# Mutating a minibinder against a hydrogenase expression/formation protein

The target was a hydrogenase expression/formation protein from the Terrabacteria group.

Target sequence: MKKIVLLGIGNLLYSDEGLGVQVVQALQREYFFPDNVEVVDGGTQGLLLLEYLEEADYFLCVDAVNGGEEPGTLIRMEREELPHYVGIKMSQHQLGFQEVLALARLRGTLPEKIVLLGLQPASFDFGMELSAPIYQALPTLKEALLEQLREWDAMPLKIE

Starting binder sequence: SPAFRRFFRDVLELAAGARDWDPDEQVYAAKVAFHYSFDQSGLDSEEARERFERSYDELLEILAQMRDWDDFLERFRDRFLN

Backbone model:
């Protein structure tokens, strides 16, 4: 049985920057996950993410992604596309997910499968509310995440 | 200091693994090698953190000036280990 990590990235204090964490938290409240799936609030801590990345056979990441698309657009990237992934950083000295991926690659510990699912953000203003386009797109993102878990034979059960 | 020299040597050894990577990926490798090696070094005084930040700015200068990865490794060695 494959070890699966579902991890949300972001900063809840900056509107759409927190969407990855918010979606993961919402899924944790709405579903029972199989024993081989670990659901993680990854926050903004770069090197702390390395342990989750290196323990996973399949890694599913959720984040705000600047893909140059209209706000709310669903963006999916696989392993080969991730070196060009544009995430959100507070400073030049802060490690992002791309740097942590590079570290796992240097160490020879990259997961067998890596997928990033995200939305093109509309707002990074200080505040905890998601922008309207992101809020409206959340169901689409959630369904994409569930479908990815289904493809990996790890479909969660909805809490009734 | 001997601890910082060990730290810089660890960065160089780890970053060398990115020799065949695309240039943008090599930048990620250098940055992460710097942060990871510092985290593993046990250096945590205020003075060490200040020196880390200054040295990181020097790393960014080398990355901006490098012609290729071998040039980066040579510049890094000259700046921090010679």
């Amino acid at each position: 049985m494959k070890k699966i990590v579902l991890l949300g990235i972001g900063n809840l204090l900056y509107s759409d920057e927190g969407l990855g964490v918010q979606v993961v938290q919402a899924l944790q409240r709405e579903y029972f996950f199989p024993d081989n799936v670990e659901v993680v609030d990854g926050g903004t801590q770069g090197l702390l993410l390395l342990e989750y990345l290196e323990e996973a056979d399949y890694f599913l990441c959720v984040d705000a992604v600047n893909g140059g698309e209209e706000p709310g657009t669903l963006i999916r990237m696989e392993r080969e596309e991730l070196p060009h992934y544009v995430g959100i950083k507070m400073s030049q000295h802060q490690l992002g997910f791309q740097e942590v991926l590079a570290l796992a690659r240097l160490r020879g510990t990259l997961p067998e499968k890596i997928v990033l699912l995200g939305l093109q953000p509309a707002s990074f203003d200080f505040g905890m509310e998601l922008s309207a386009p992101i809020y409206q797109a959340l169901p689409t993102l959630k369904e994409a995440l569930l479908e990815q878990l289904r493809e990996w034979d790890a479909m969660p059960l909805k809490i009734e | 200091s001997p601890a910082f020299r060990r730290f810089f040597r660890d960065v160089l050894e780890l970053a060398a693994g990115a020799r065949d990577w695309d240039p943008d990926e090599q930048v990620y490798a250098a940055k992460v090698a710097f942060h990871y090696s510092f985290d593993q070094s046990g250096l945590d005084s205020e003075e060490a953190r200040e020196r880390f930040e200054r040295s990181y700015d020097e790393l960014l200068e080398i990355l901006a000036q490098m012609r290729d990865w071998d040039d980066f490794l040579e510049r890094f060695r000259d700046r921090f280990l010679n």

All structures and mutation effects described here came from calculation, not from laboratory measurement.

## The interface around target L103 and L106

The binder mutation Y36->F left computed binding about level with the starting design, which served as the template (the best design so far). On helix 2, Y36 had rested against target L103 and hydrogen-bonded to target R107. Phenylalanine, which lacks the hydroxyl, lost that bond but kept L103 and reached target L47. The hydrogen bond therefore seemed dispensable, perhaps offset by the added nonpolar contact.

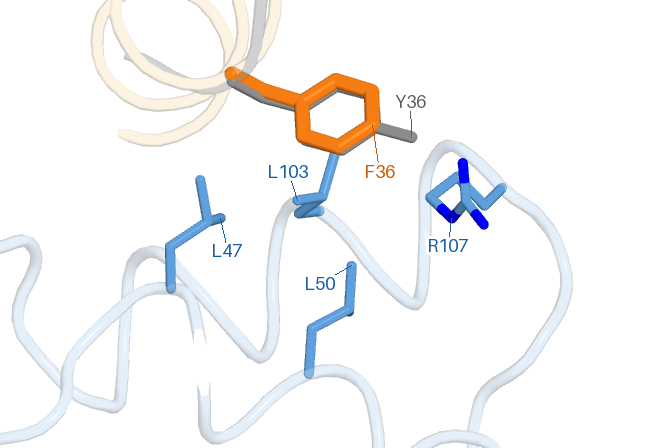
Y36->F near target L47, L50, L103 and R107, with the old side chain gray, the new one orange and target residues blue. Here and below, any dashes link polar atoms that lie close in one sampled model; only those that persist from model to model count as bonds in the text.

With L14->D, computed binding fell sharply. The leucine on binder helix 1 had lain against target L106, whereas the mutant could not be placed reliably on the target. Burying a carboxylate against a leucine costs it water without supplying a polar partner, a likely reason for the loss.

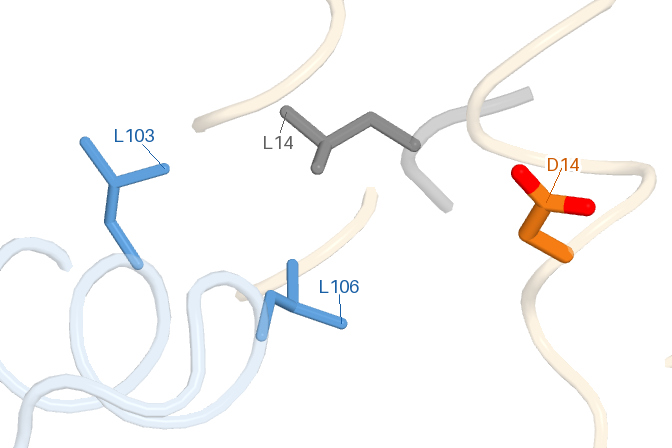
L14->D laid onto the template's pose, beside target L103 and L106.

W21->Y lowered computed binding. From a binder loop, the tryptophan had covered target A102, R105 and L106; the smaller tyrosine no longer reached A102. The binder moved, its Y28 contacting target A102 and hydrogen-bonding to E99 while its E25 left target P83. The broad indole ring apparently suited this patch better.

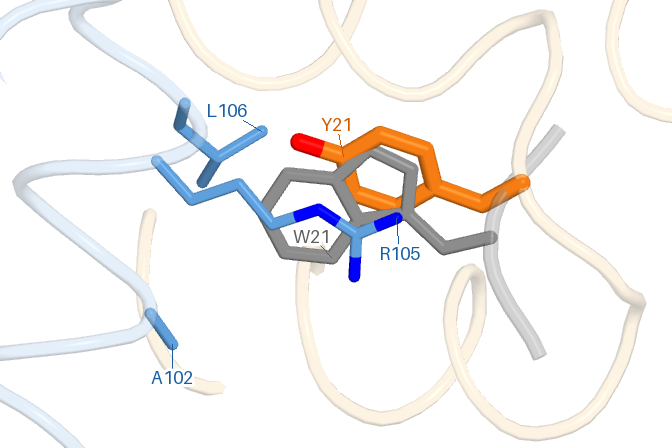
W21->Y with target A102, R105 and L106.

## Contacts from the three helices and the loop

Computed binding dropped steeply for K31->L. The helix 2 lysine had only grazed target L95 and E99, and leucine made no consistent contact. Such light contacts hardly explain the size of the drop, though the positive charge may have been attracting E99 without a close bond.

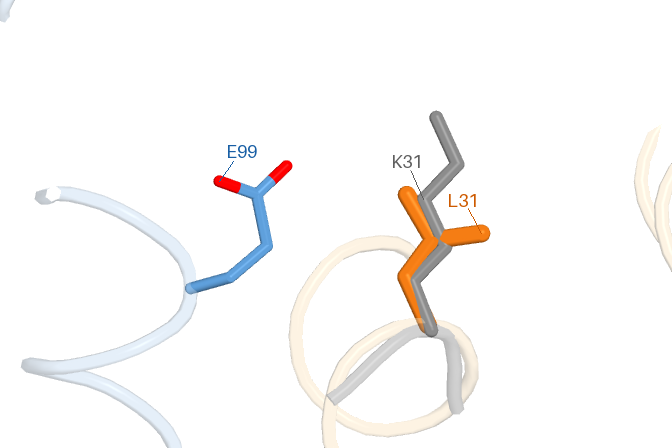
K31->L beside target E99.

A18->P took computed binding down. The alanine on helix 1 had just brushed target L106, and proline pressed against it more fully. Elsewhere, binder D24 gained a hydrogen bond to target H84, but binder V32 lost target A102 and binder K31 came near the similarly charged target K89. Proline lacks the backbone NH used in helical hydrogen bonds, so it may also have distorted this tight spot.

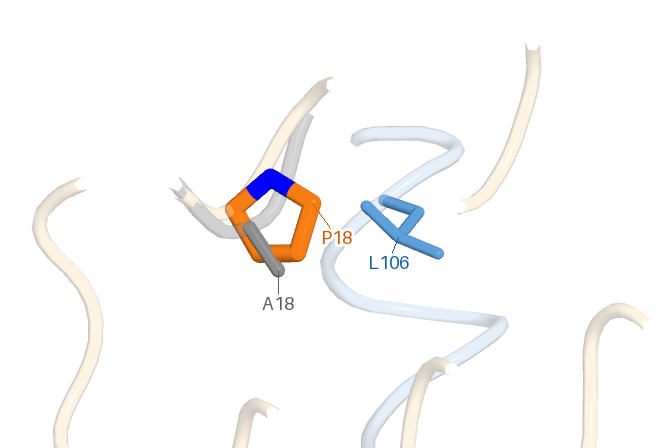
A18->P next to target L106.

For Y56->W, on helix 3, computed binding also declined. Tyrosine had leaned on H93 in a target loop, but the binder settled differently with tryptophan, which found no lasting partner. The larger ring probably could not take up the tyrosine's position.

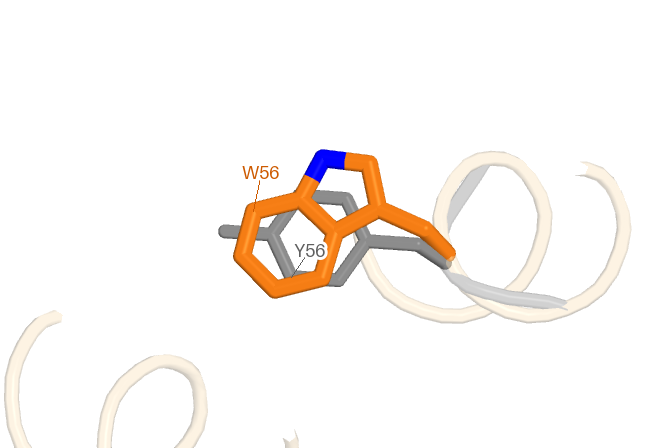
Y56->W with the old binder laid onto the new pose and no target residue near enough to draw.

W21->D sent computed binding far down. In place of the tryptophan's contacts with target A102, R105 and L106, there was no dependable binding arrangement at all. Aspartate might in principle pair with R105, but a short, charged side chain presumably could not replace a ring covering mostly nonpolar surface.

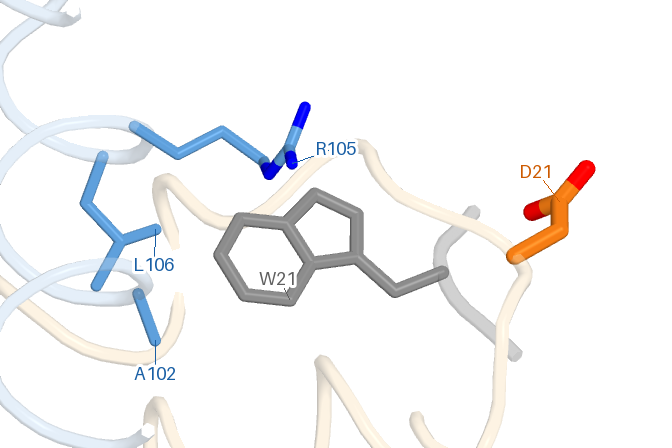
W21->D with target A102, R105 and L106.

Computed binding went down with K31->W, though less than with leucine. Like lysine, tryptophan only skimmed target L95 and E99. Nearby contacts were reshuffled: binder L14 gained target R107, and Y28 traded target Q98 for A102 and a hydrogen bond to E99, while binder E25 lost P83 and V32 lost E99. Both replacements removed a positive charge, consistent with a useful attraction to E99.

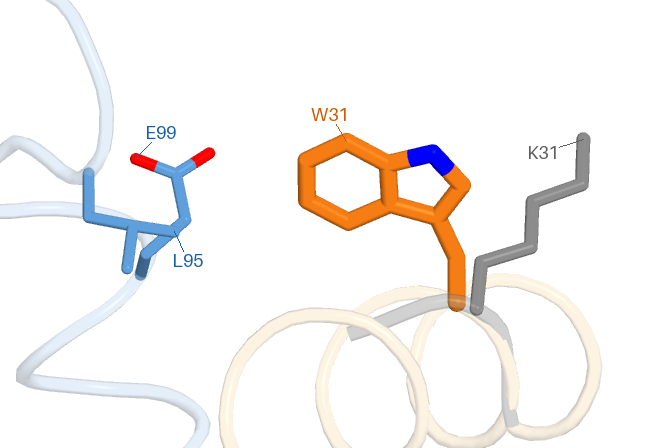
K31->W near target L95 and E99, with the old binder laid onto the new pose.

V32->L made little difference to computed binding. Both side chains met target E99, A102 and L103 from the middle of helix 2. The binder repositioned, with its Y28 moving from target Q98 to A102, its W21 losing A102 and its E25 losing P83. The extra bulk seemed to be accommodated without any benefit.

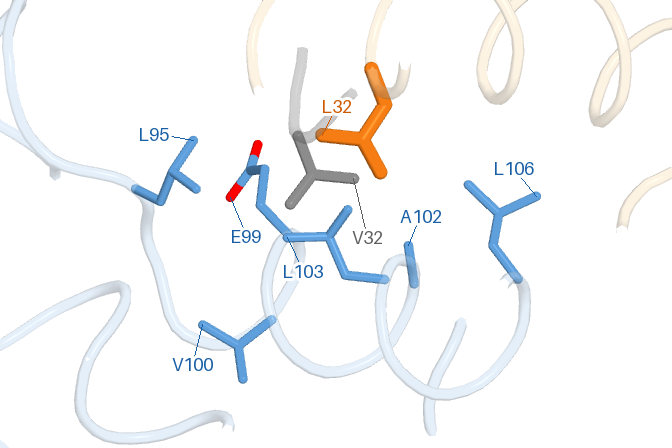
V32->L among target L95, E99, V100, A102, L103 and L106.

A large fall in computed binding followed A18->E. Alanine had sat at the edge of target L106, and with glutamate the model found no trustworthy placement. A longer, charged side chain probably fitted poorly beside this leucine. Together with the proline result, this suggested that a position with little contact can still be selective.

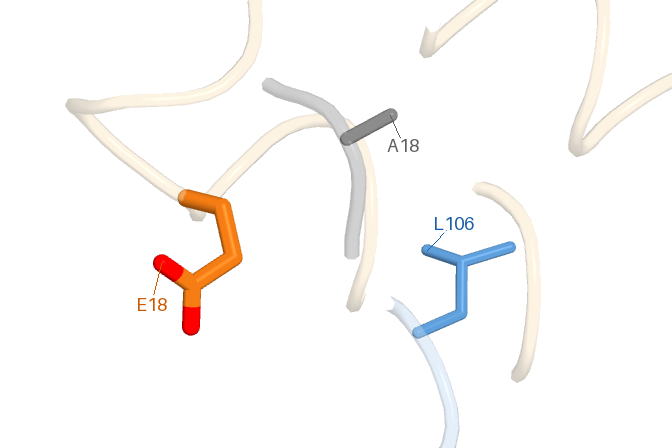
A18->E laid onto the template's pose, next to target L106.

D39->E kept computed binding roughly unchanged. Either acid on helix 2 lay against target L47, so the additional methylene group appeared to matter little.

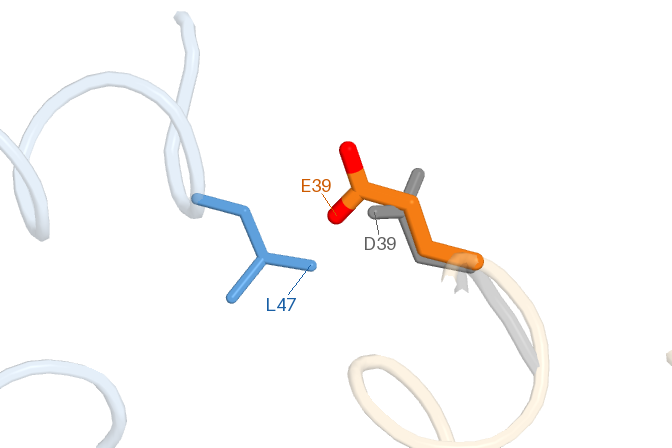
D39->E beside target L47.

A29->Y cut computed binding heavily. The helix 2 alanine had been in faint contact with target A102 and L106, and the mutant yielded no convincing complex. Most likely the gap had room for a methyl group but not for an aromatic ring.

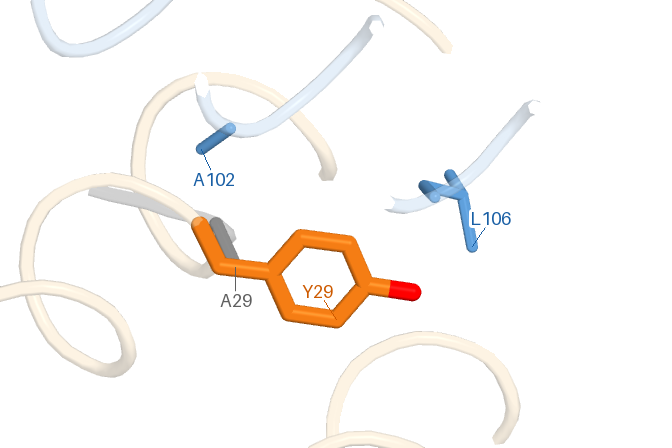
A29->Y facing target A102 and L106.

With W21->F, computed binding slipped below the template's. Like tyrosine, phenylalanine kept target R105 and L106 but lost A102, and the binder shifted. Binder Y28 gained A102, but both it and V32 lost target E99, and binder E25 lost P83. The substitutions at position 21 together suggested that aromatic character preserved part of the interaction, while the full benefit needed tryptophan's size.

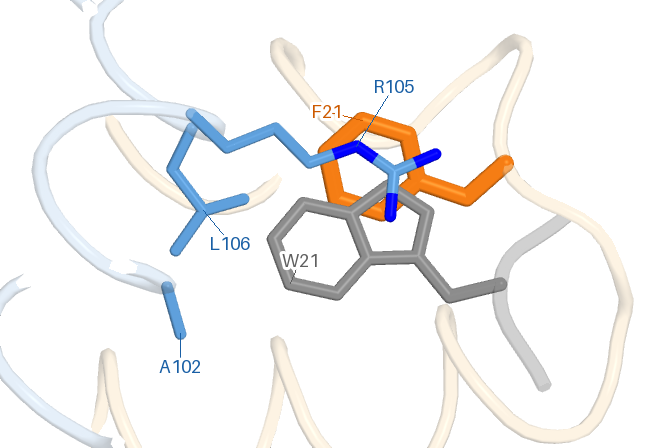
W21->F with target A102, R105 and L106.

Computed binding held about steady after D57->Y. The aspartate on helix 3 had hydrogen-bonded to target H93, and tyrosine rested against that histidine instead. A histidine ring can make either kind of contact, and the two seemed comparable here. The starting design remained the template.

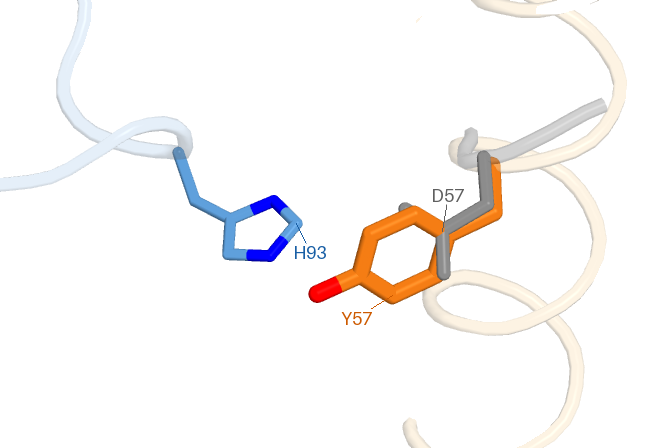
D57->Y beside target H93.

## Helix 2 opposite target E99

Y28->A raised computed binding, and this mutant became the template. Tyrosine had lain across target Q98 and E99, whereas alanine made only glancing contact with E99 and A102. Binder V32 also lost A102. These diminished contacts do not explain the gain; possibly the bulky ring had hindered the helix from seating well.

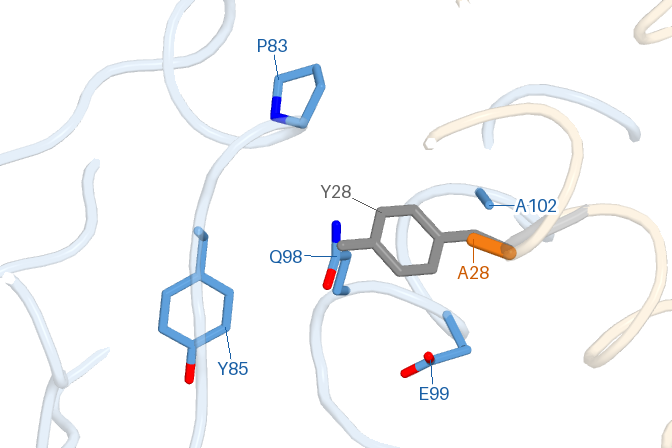
Y28->A near target P83, Y85, Q98, E99 and A102.

Adding V32->G to that template pushed computed binding up again, and the mutation was kept. Valine had pressed against target E99 and L103, while glycine came only lightly against these and L95. Its neighbours gained, however: binder A29 now met target L106 firmly, and binder K31 lay along E99. Glycine usually destabilizes a helix, but removing the side chain may have let this one approach the target more closely. Leucine had been tolerated in the earlier template, so bulk here seemed acceptable but unhelpful.

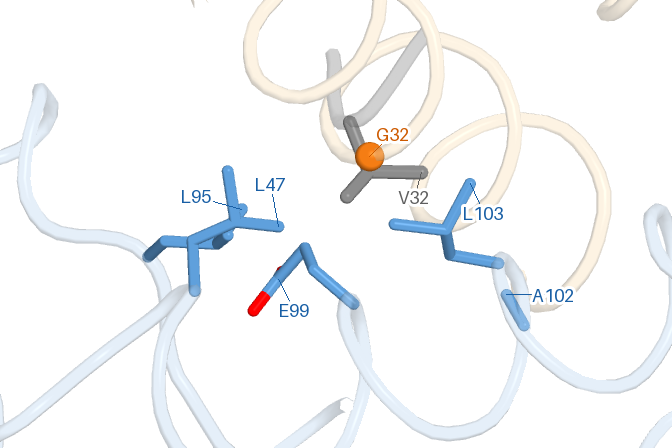
V32->G among target L47, L95, E99, A102 and L103.

## The whole interface

The best design overall was Y28->A + V32->G. Its computed binding was far above that of the starting design, and its interface was predicted with confidence.

Final binder sequence: SPAFRRFFRDVLELAAGARDWDPDEQVAAAKGAFHYSFDQSGLDSEEARERFERSYDELLEILAQMRDWDDFLERFRDRFLN

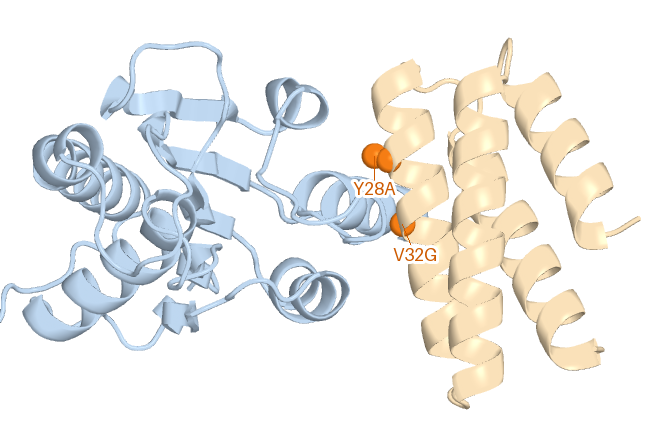
The final complex, with the target pale blue, the binder pale orange and the side chains that differ from the start as orange spheres.

The predictions favored nonpolar cover around target L106, supplied by leucine at binder position 14 and by tryptophan at 21, which also spanned A102 and R105. They favored small residues where the binder came close to this target helix: alanine at 18, 28 and 29, and glycine at 32. Lysine was preferred at 31, beside target E99, despite the like charge of target K89 nearby. At 56, tyrosine suited target H93 better than tryptophan did.

Other positions allowed some choice. Position 36, whose tyrosine finally contacted target L47, L50, L103 and R107, had accepted phenylalanine in the starting design, as 39 had accepted either acid and 57 aspartate or tyrosine. Binder E25 formed a salt bridge with target R105, H35 hydrogen-bonded to the backbone of target H93, and E53 also hydrogen-bonded to H93, but these were never mutated, so their importance remained untested.

The predictions argued against acids at 14, 18 or 21, proline at 18, a smaller ring at 21, a large ring at 29, and hydrophobic replacements for K31. Overall, they favored a low-profile middle of helix 2, flanked by large side chains where the target had room for them.